# Substitutions in an antibody Fv against a Curtobacterium CdiI immunity protein

The target is a CdiI immunity protein domain-containing protein from Curtobacterium.

Target sequence: MDFEALKARTPAISSILSGAFHQDWQDDWDSAEDVWRAAIDDAPSPQISQLDADSALLIEHLHTDADVLRFISVNASGFSPQLDAMREPRQWLRTLHARVQTRTDREGAL

Starting Fv, numbered sequentially along each chain: VH: QVQLQESGPGLVKPSETLSLTCTVSGSSGGIKRVHWVRQPPGKGLEGLGVIRRDGEAYYNSALMSRVTISKDNSKSQVSLKMSSLTAADTAVYYCARRLGLAPMGVWGQGTTVTVSS VL: DIQMTQSPSSLSASLGDRVTISCSASQGISNILNWYQQKPDGTVKLLIYYALMLNSGVPSRFSGSGSGTDYTLTISSLQPEDIATYYCQQSYSDPATFGGGTKLEIK

The predicted pose of the binder on its target:
Amino acid sequence: MDFEALKARTPAISSILSGAFHQDWQDDWDSAEDVWRAAIDDAPSPQISQLDADSALLIEHLHTDADVLRFISVNASGFSPQLDAMREPRQWLRTLHARVQTRTDREGAL
Amino acid sequence: QVQLQESGPGLVKPSETLSLTCTVSGSSGGIKRVHWVRQPPGKGLEGLGVIRRDGEAYYNSALMSRVTISKDNSKSQVSLKMSSLTAADTAVYYCARRLGLAPMGVWGQGTTVTVSS
Amino acid sequence: DIQMTQSPSSLSASLGDRVTISCSASQGISNILNWYQQKPDGTVKLLIYYALMLNSGVPSRFSGSGSGTDYTLTISSLQPEDIATYYCQQSYSDPATFGGGTKLEIK
């Protein structure tokens, strides 16, 4: 797996991991849940299609806990699924994907 | 909603010390990362420094000998002090911080400081 | 401090033109690069954060791109309300630093 290529192909989720969750992210945020709420649940409409495409691609390619951790590492992220979300890495990825799907459904539900 | 408001003197004399206050409202959990930015007349935006949640401050290297940033969580205030003022320090001074994912997504209205004899 | 070099310093374009503004950092900033619009009245508005994320309420004609040290703001079709000065700013390393600005005018 070329994790750098996957990072480039998932710009919205990668920007959250590398940007919002930069090495000093706790100077800006009370919790990781607050970051994901702002980034996913409250995502502006223009960002939704990219988030949806990114999360689908990550579920397709990241099959193991090690794969998820490598993807987080290539983003130089300060986020830890185990420490900040109390979930094993693949379990966290499934919850992220479900969260994006919920936001996407809300956008398209008419 | 998070709001920022700068306050301080509008006119100060050369060689004196500028003292400005940024009052942060609409936020909980103590004062998070706050930036000070200025803009001299007809010039661009210049970052002066930042204070982090833990109280550690980082300064623009060109100004660091003259600038001090501090905060008081109980008053919800961030302070800027700048010593040895010259006419070049005449500017509008802003404080800014994060809004949602957006770094510096919320700015104060700005306060004009004129350094003149 | 990370130096931000912005070009051009000023730009004239016609309505409907594609406009690009460049920003270069003195070191890699990992896409932690933001773009601001300052209207003639002095109001500063965040357009794009983390190189490519469009801020809420910003028209889709604005987009950002780039990586490493080199970043670009694009306006796909210039509108009259886009008359402003544009700044890039890094938030990768404290203290945050700004580019010198690009003043955009309509021909």

All structures and binding outcomes described here are computed predictions, not measurements.

## Step 1: heavy-chain arginine 52 to asparagine

Heavy-chain Arg52, in CDR-H2, forms salt bridges with target Asp24 and Asp27 and rests against the latter. With asparagine, predicted affinity falls sharply, and the parent sequence is kept. The variant cannot be placed reliably on the target. A short, neutral amide probably lacks the reach and charge that these aspartates favor.

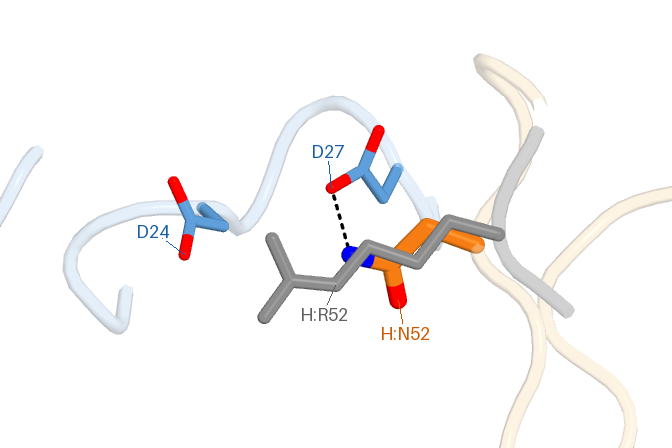
Heavy-chain arginine 52 (gray, old side chain) to asparagine (orange, new side chain), with target Asp24 and Asp27 (blue). Dashes in these pictures mark polar contacts in a single prediction; only those that persist from model to model count as bonds in the text.

## Step 2: light-chain tyrosine 49 to asparagine

Light-chain Tyr49, a framework residue, hydrogen-bonds to target Gln47. The variant is predicted to bind much worse and is discarded. No dependable binding pose emerges. Asparagine can form hydrogen bonds, but may be too short to replace this one.

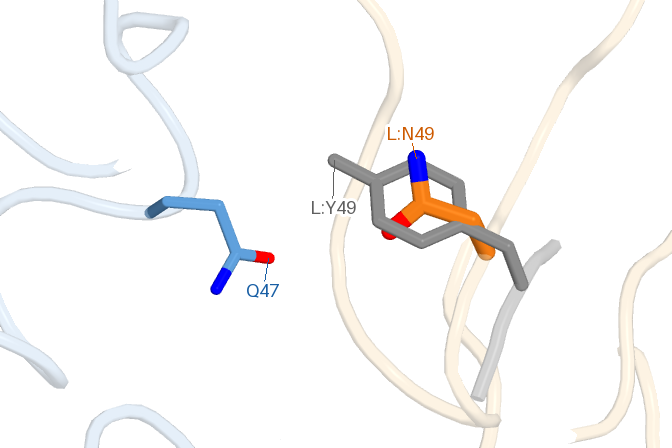
Light-chain tyrosine 49 to asparagine, with target Gln47.

## Step 3: light-chain serine 56 to threonine

Light-chain Ser56, in CDR-L2, only grazes target Pro44. Computed binding is essentially unchanged, so the parent sequence stays. Threonine makes the same marginal contact, suggesting that an extra methyl group matters little at this edge.

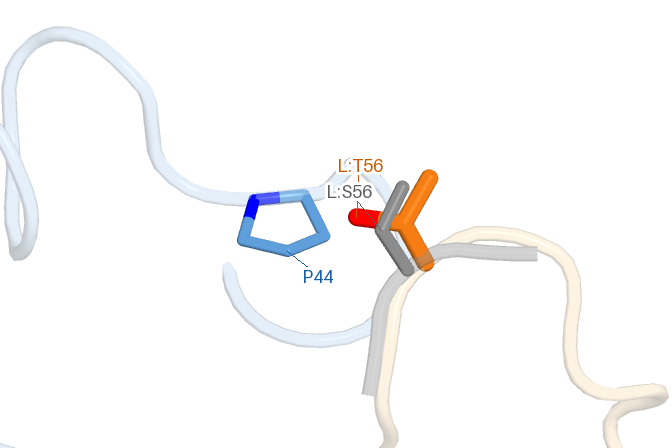
Light-chain serine 56 to threonine, with target Pro44.

## Step 4: light-chain serine 91 to isoleucine

Light-chain Ser91, in CDR-L3, has no persistent contact with the target. Predicted affinity rises, and the variant becomes the parent sequence. Isoleucine makes no lasting contact either, although heavy-chain Lys32 now meets target Trp29 and heavy-chain Arg33 stops packing against target Asp28. The contacts do not explain the gain, which may reflect packing within the antibody.

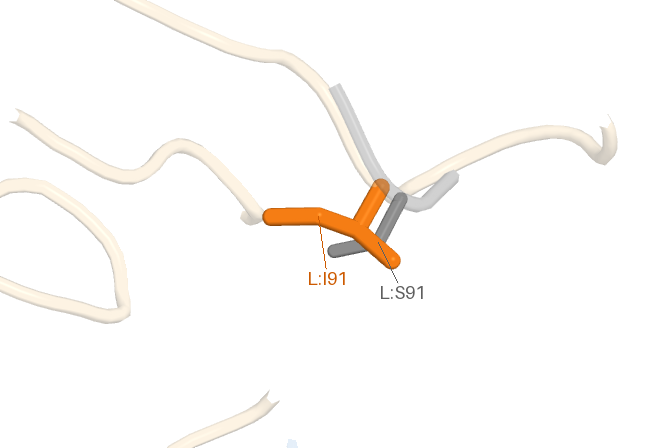
Light-chain serine 91 to isoleucine, with no target residue near enough to draw.

## Step 5: heavy-chain arginine 33 to glutamine

Heavy-chain Arg33, in CDR-H1, makes salt bridges to target Asp27 and Asp28. Computed binding goes down steeply, and the substitution is dropped. The modelled complex has no trustworthy arrangement, plausibly because glutamine offers these carboxylates no positive charge.

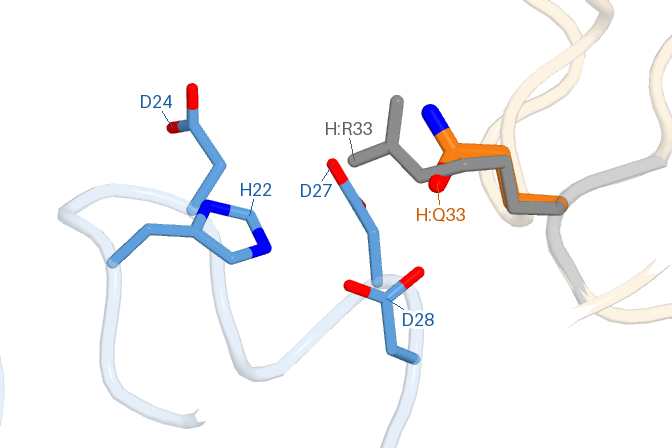
Heavy-chain arginine 33 to glutamine, overlaid on the parent's pose, with target His22, Asp24, Asp27 and Asp28.

## Step 6: heavy-chain leucine 101 to glutamine

Heavy-chain Leu101, in CDR-H3, lies against target Trp29 and Ala39. Glutamine brings a large fall in predicted affinity, so leucine stays. The variant's position on the target is uncertain. A polar amide is probably costly to bury against this hydrophobic surface.

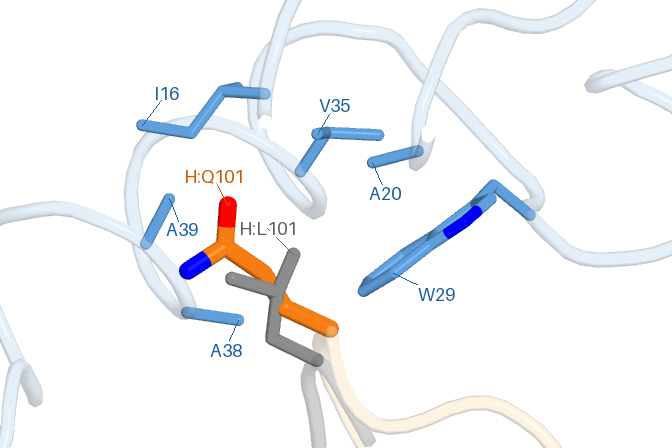
Heavy-chain leucine 101 to glutamine, overlaid on the parent's pose, with target Ile16, Ala20, Trp29, Val35, Ala38 and Ala39.

## Step 7: heavy-chain lysine 32 to phenylalanine

Heavy-chain Lys32, in CDR-H1, touches target Asp28 and Trp29 and forms a salt bridge with Asp30. The variant is predicted to bind worse and is set aside. Phenylalanine packs against the same residues, but the salt bridge is gone. Nonpolar contact seems a poor exchange for charge pairing here.

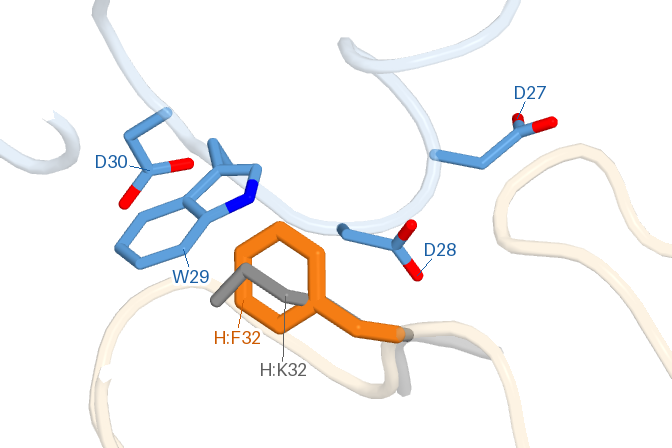
Heavy-chain lysine 32 to phenylalanine, with target Asp27, Asp28, Trp29 and Asp30.

## Step 8: light-chain leucine 52 to proline

Light-chain Leu52, in CDR-L2, rests on target Pro11. Computed binding goes up, and proline is carried forward. It only brushes target Pro11 and Ser15, but the backbone of light-chain Tyr50 gains a hydrogen bond to Ser15, while that tyrosine loses one to the target Ala20 backbone. Proline restricts backbone motion and may hold the loop in a shape suited to this helix.

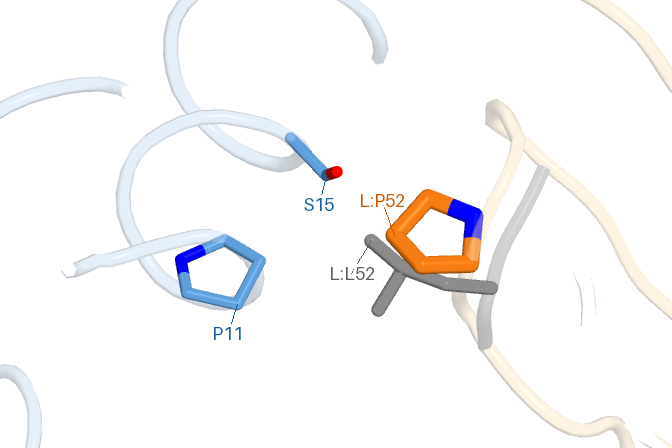
Light-chain leucine 52 to proline, with target Pro11 and Ser15.

## Step 9: light-chain tyrosine 50 to tryptophan

Light-chain Tyr50, in CDR-L2, covers target Gly19 and Ala20 and hydrogen-bonds through its backbone to Ser15. Predicted affinity falls, and the parent sequence is retained. Tryptophan keeps these interactions and also packs against target Ser15, so the contacts leave the decline unexplained. The larger ring may fit the helix surface less comfortably.

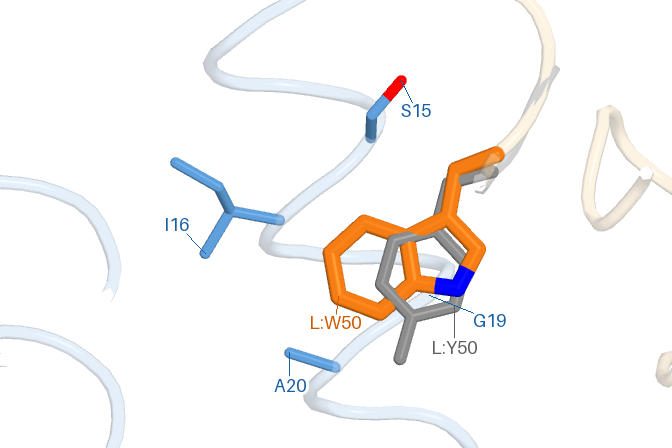
Light-chain tyrosine 50 to tryptophan, with target Ser15, Ile16, Gly19 and Ala20.

## Step 10: heavy-chain arginine 98 to valine

Heavy-chain Arg98, in CDR-H3, hydrogen-bonds to the backbone of target Asp28 and lies against Asp28 and Trp29. With valine, the antibody is predicted to bind far worse, so arginine remains. Valine only touches target Asp28, and heavy-chain Lys32 loses its salt bridge to target Asp30. New hydrogen bonds from heavy-chain Lys32 and Arg33 to the target backbone apparently cannot replace arginine's long, charged hydrogen-bond donor.

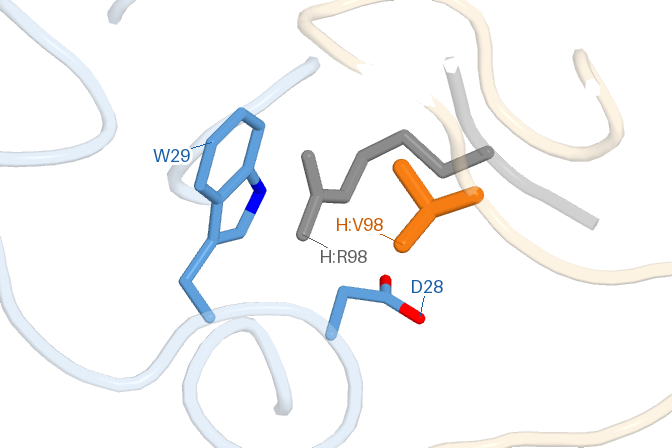
Heavy-chain arginine 98 to valine, with target Asp28 and Trp29.

## Step 11: light-chain isoleucine 32 to arginine

Light-chain Ile32, in CDR-L1, sits against target Gly19. This variant is predicted to bind better and becomes the parent sequence. Arginine keeps that contact, hydrogen-bonds to the Gly19 backbone and reaches target His22. Elsewhere, heavy-chain Leu101 gains contact with target Ala38, while heavy-chain Lys32 leaves target Trp29 and heavy-chain Arg52 loses its salt bridge to target Asp27. The benefit probably comes from adding a hydrogen bond without giving up local packing.

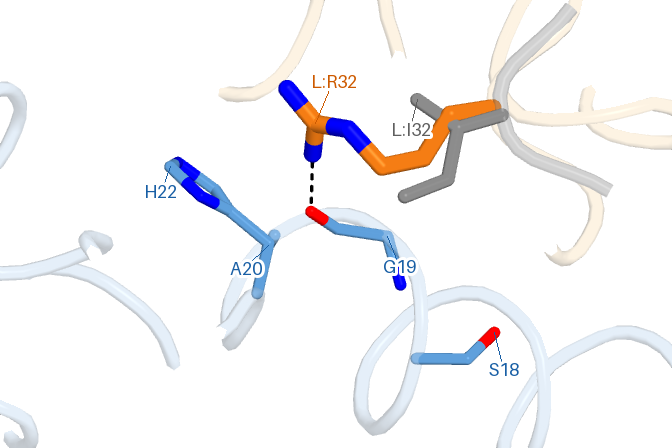
Light-chain isoleucine 32 to arginine, with target Ser18, Gly19, Ala20 and His22.

## Step 12: heavy-chain arginine 33 to histidine

In the current parent sequence, heavy-chain Arg33 forms a salt bridge with target Asp28. Computed binding goes down, and histidine is not adopted. It rests against target Asp27, while heavy-chain Arg98 takes up a salt bridge to Asp28. Histidine is mostly uncharged at neutral pH, so this result, like that for glutamine, suggests a preference for positive charge.

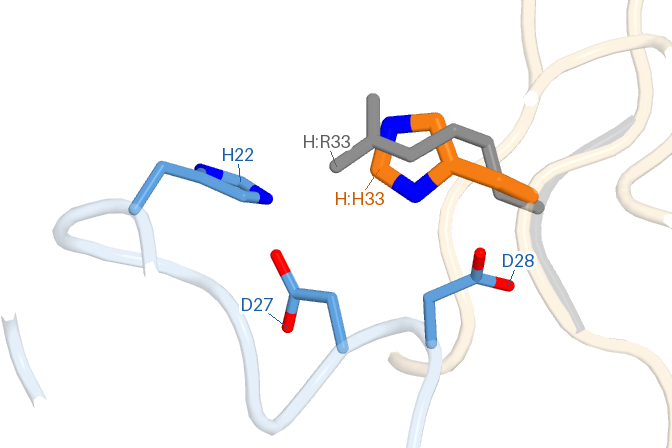
Heavy-chain arginine 33 to histidine, with target His22, Asp27 and Asp28.

## Step 13: heavy-chain glycine 100 to isoleucine

Heavy-chain Gly100, in CDR-H3, lightly touches target Trp29 and Ala38. Predicted affinity falls markedly, and glycine is kept. Isoleucine finds no stable contact. Heavy-chain Arg53 loses its hydrogen bond to the target Gln26 backbone and its packing against Asp27, and light-chain Tyr49 loses its bond to target Gln47. These scattered losses suggest that the branched side chain distorts the loop or displaces the antibody.

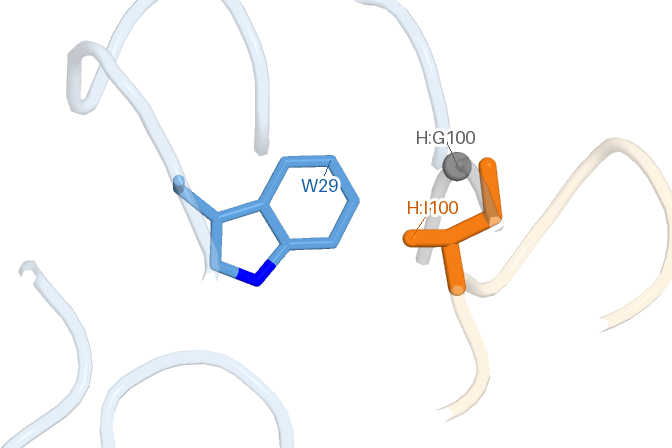
Heavy-chain glycine 100 to isoleucine, with the parent overlaid on the new pose and target Trp29 drawn.

## Step 14: heavy-chain arginine 52 to lysine

Heavy-chain Arg52 now makes only glancing contact with target Asp24 and Asp27. Lysine leaves predicted affinity about level, and the parent sequence stands. It lies against target Asp27. Compared with asparagine, this suggests that a long, positive side chain suffices, although asparagine was tried in an earlier parent where the arginine formed salt bridges.

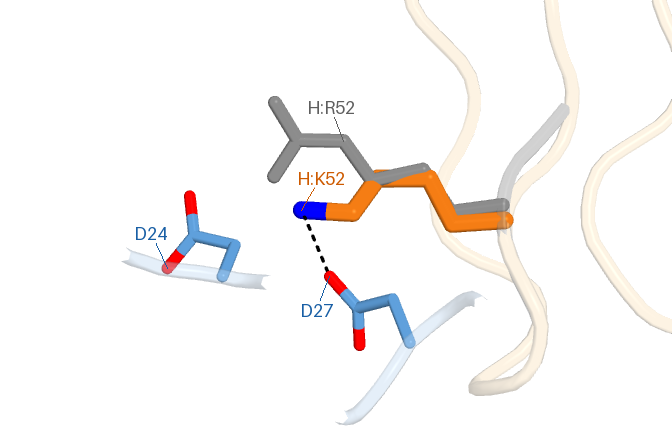
Heavy-chain arginine 52 to lysine, with target Asp24 and Asp27.

## Step 15: heavy-chain arginine 98 to tryptophan

Heavy-chain Arg98 still hydrogen-bonds to the target Asp28 backbone and contacts Trp29. Computed binding goes down sharply, and the substitution is rejected. Tryptophan packs against both residues without the hydrogen bond, and heavy-chain Leu101 loses contact with target Ala38. Since small valine and large tryptophan both fare poorly, arginine's charge and hydrogen bonding probably matter more than bulk.

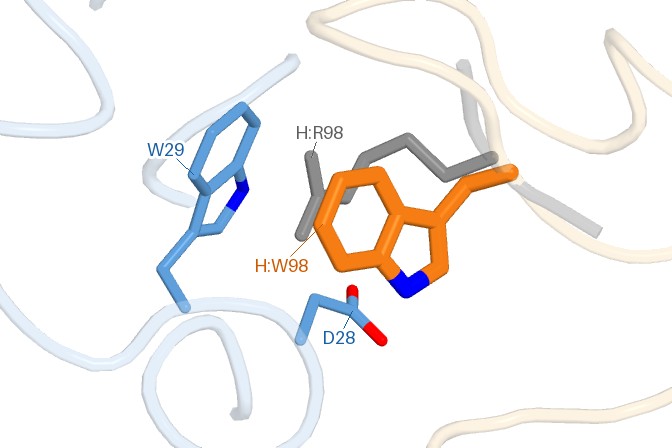
Heavy-chain arginine 98 to tryptophan, with target Asp28 and Trp29.

## Final design and what the predictions favor

The best design comes from step 11 and carries three light-chain substitutions: serine 91 to isoleucine, leucine 52 to proline and isoleucine 32 to arginine. It is predicted to bind far better than the starting antibody, with a confidently modelled interface.

Final sequence: VH: QVQLQESGPGLVKPSETLSLTCTVSGSSGGIKRVHWVRQPPGKGLEGLGVIRRDGEAYYNSALMSRVTISKDNSKSQVSLKMSSLTAADTAVYYCARRLGLAPMGVWGQGTTVTVSS VL: DIQMTQSPSSLSASLGDRVTISCSASQGISNRLNWYQQKPDGTVKLLIYYAPMLNSGVPSRFSGSGSGTDYTLTISSLQPEDIATYYCQQIYSDPATFGGGTKLEIK

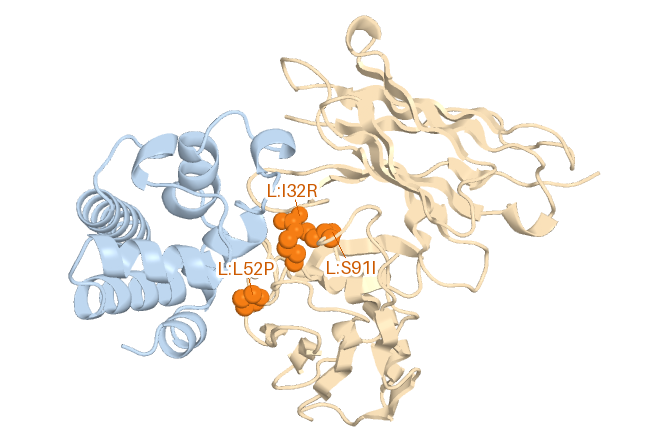
The final complex, with the target pale blue, the antibody pale orange and side chains that differ from the start as orange spheres.

Facing the target's acidic stretch from Asp24 to Asp30, the predictions favor long, positive side chains: heavy-chain Lys32, Arg33 and Arg98, and arginine or lysine at 52. Heavy-chain Arg53, never varied, also pairs with target Asp30. The target's hydrophobic patch of Trp29, Ala38 and Ala39 suits heavy-chain Leu101, with glycine beside it at 100.

On the light chain, the predictions favor Arg32 as a donor to the target Gly19 backbone, Tyr50 and Pro52 along the helix around target Ser15, Tyr49 reaching target Gln47, and Ile91 away from direct contact. They argue against neutralizing the heavy chain's basic positions, making its Leu101 polar, adding bulk at heavy-chain 100 or light-chain 50, and shortening light-chain Tyr49.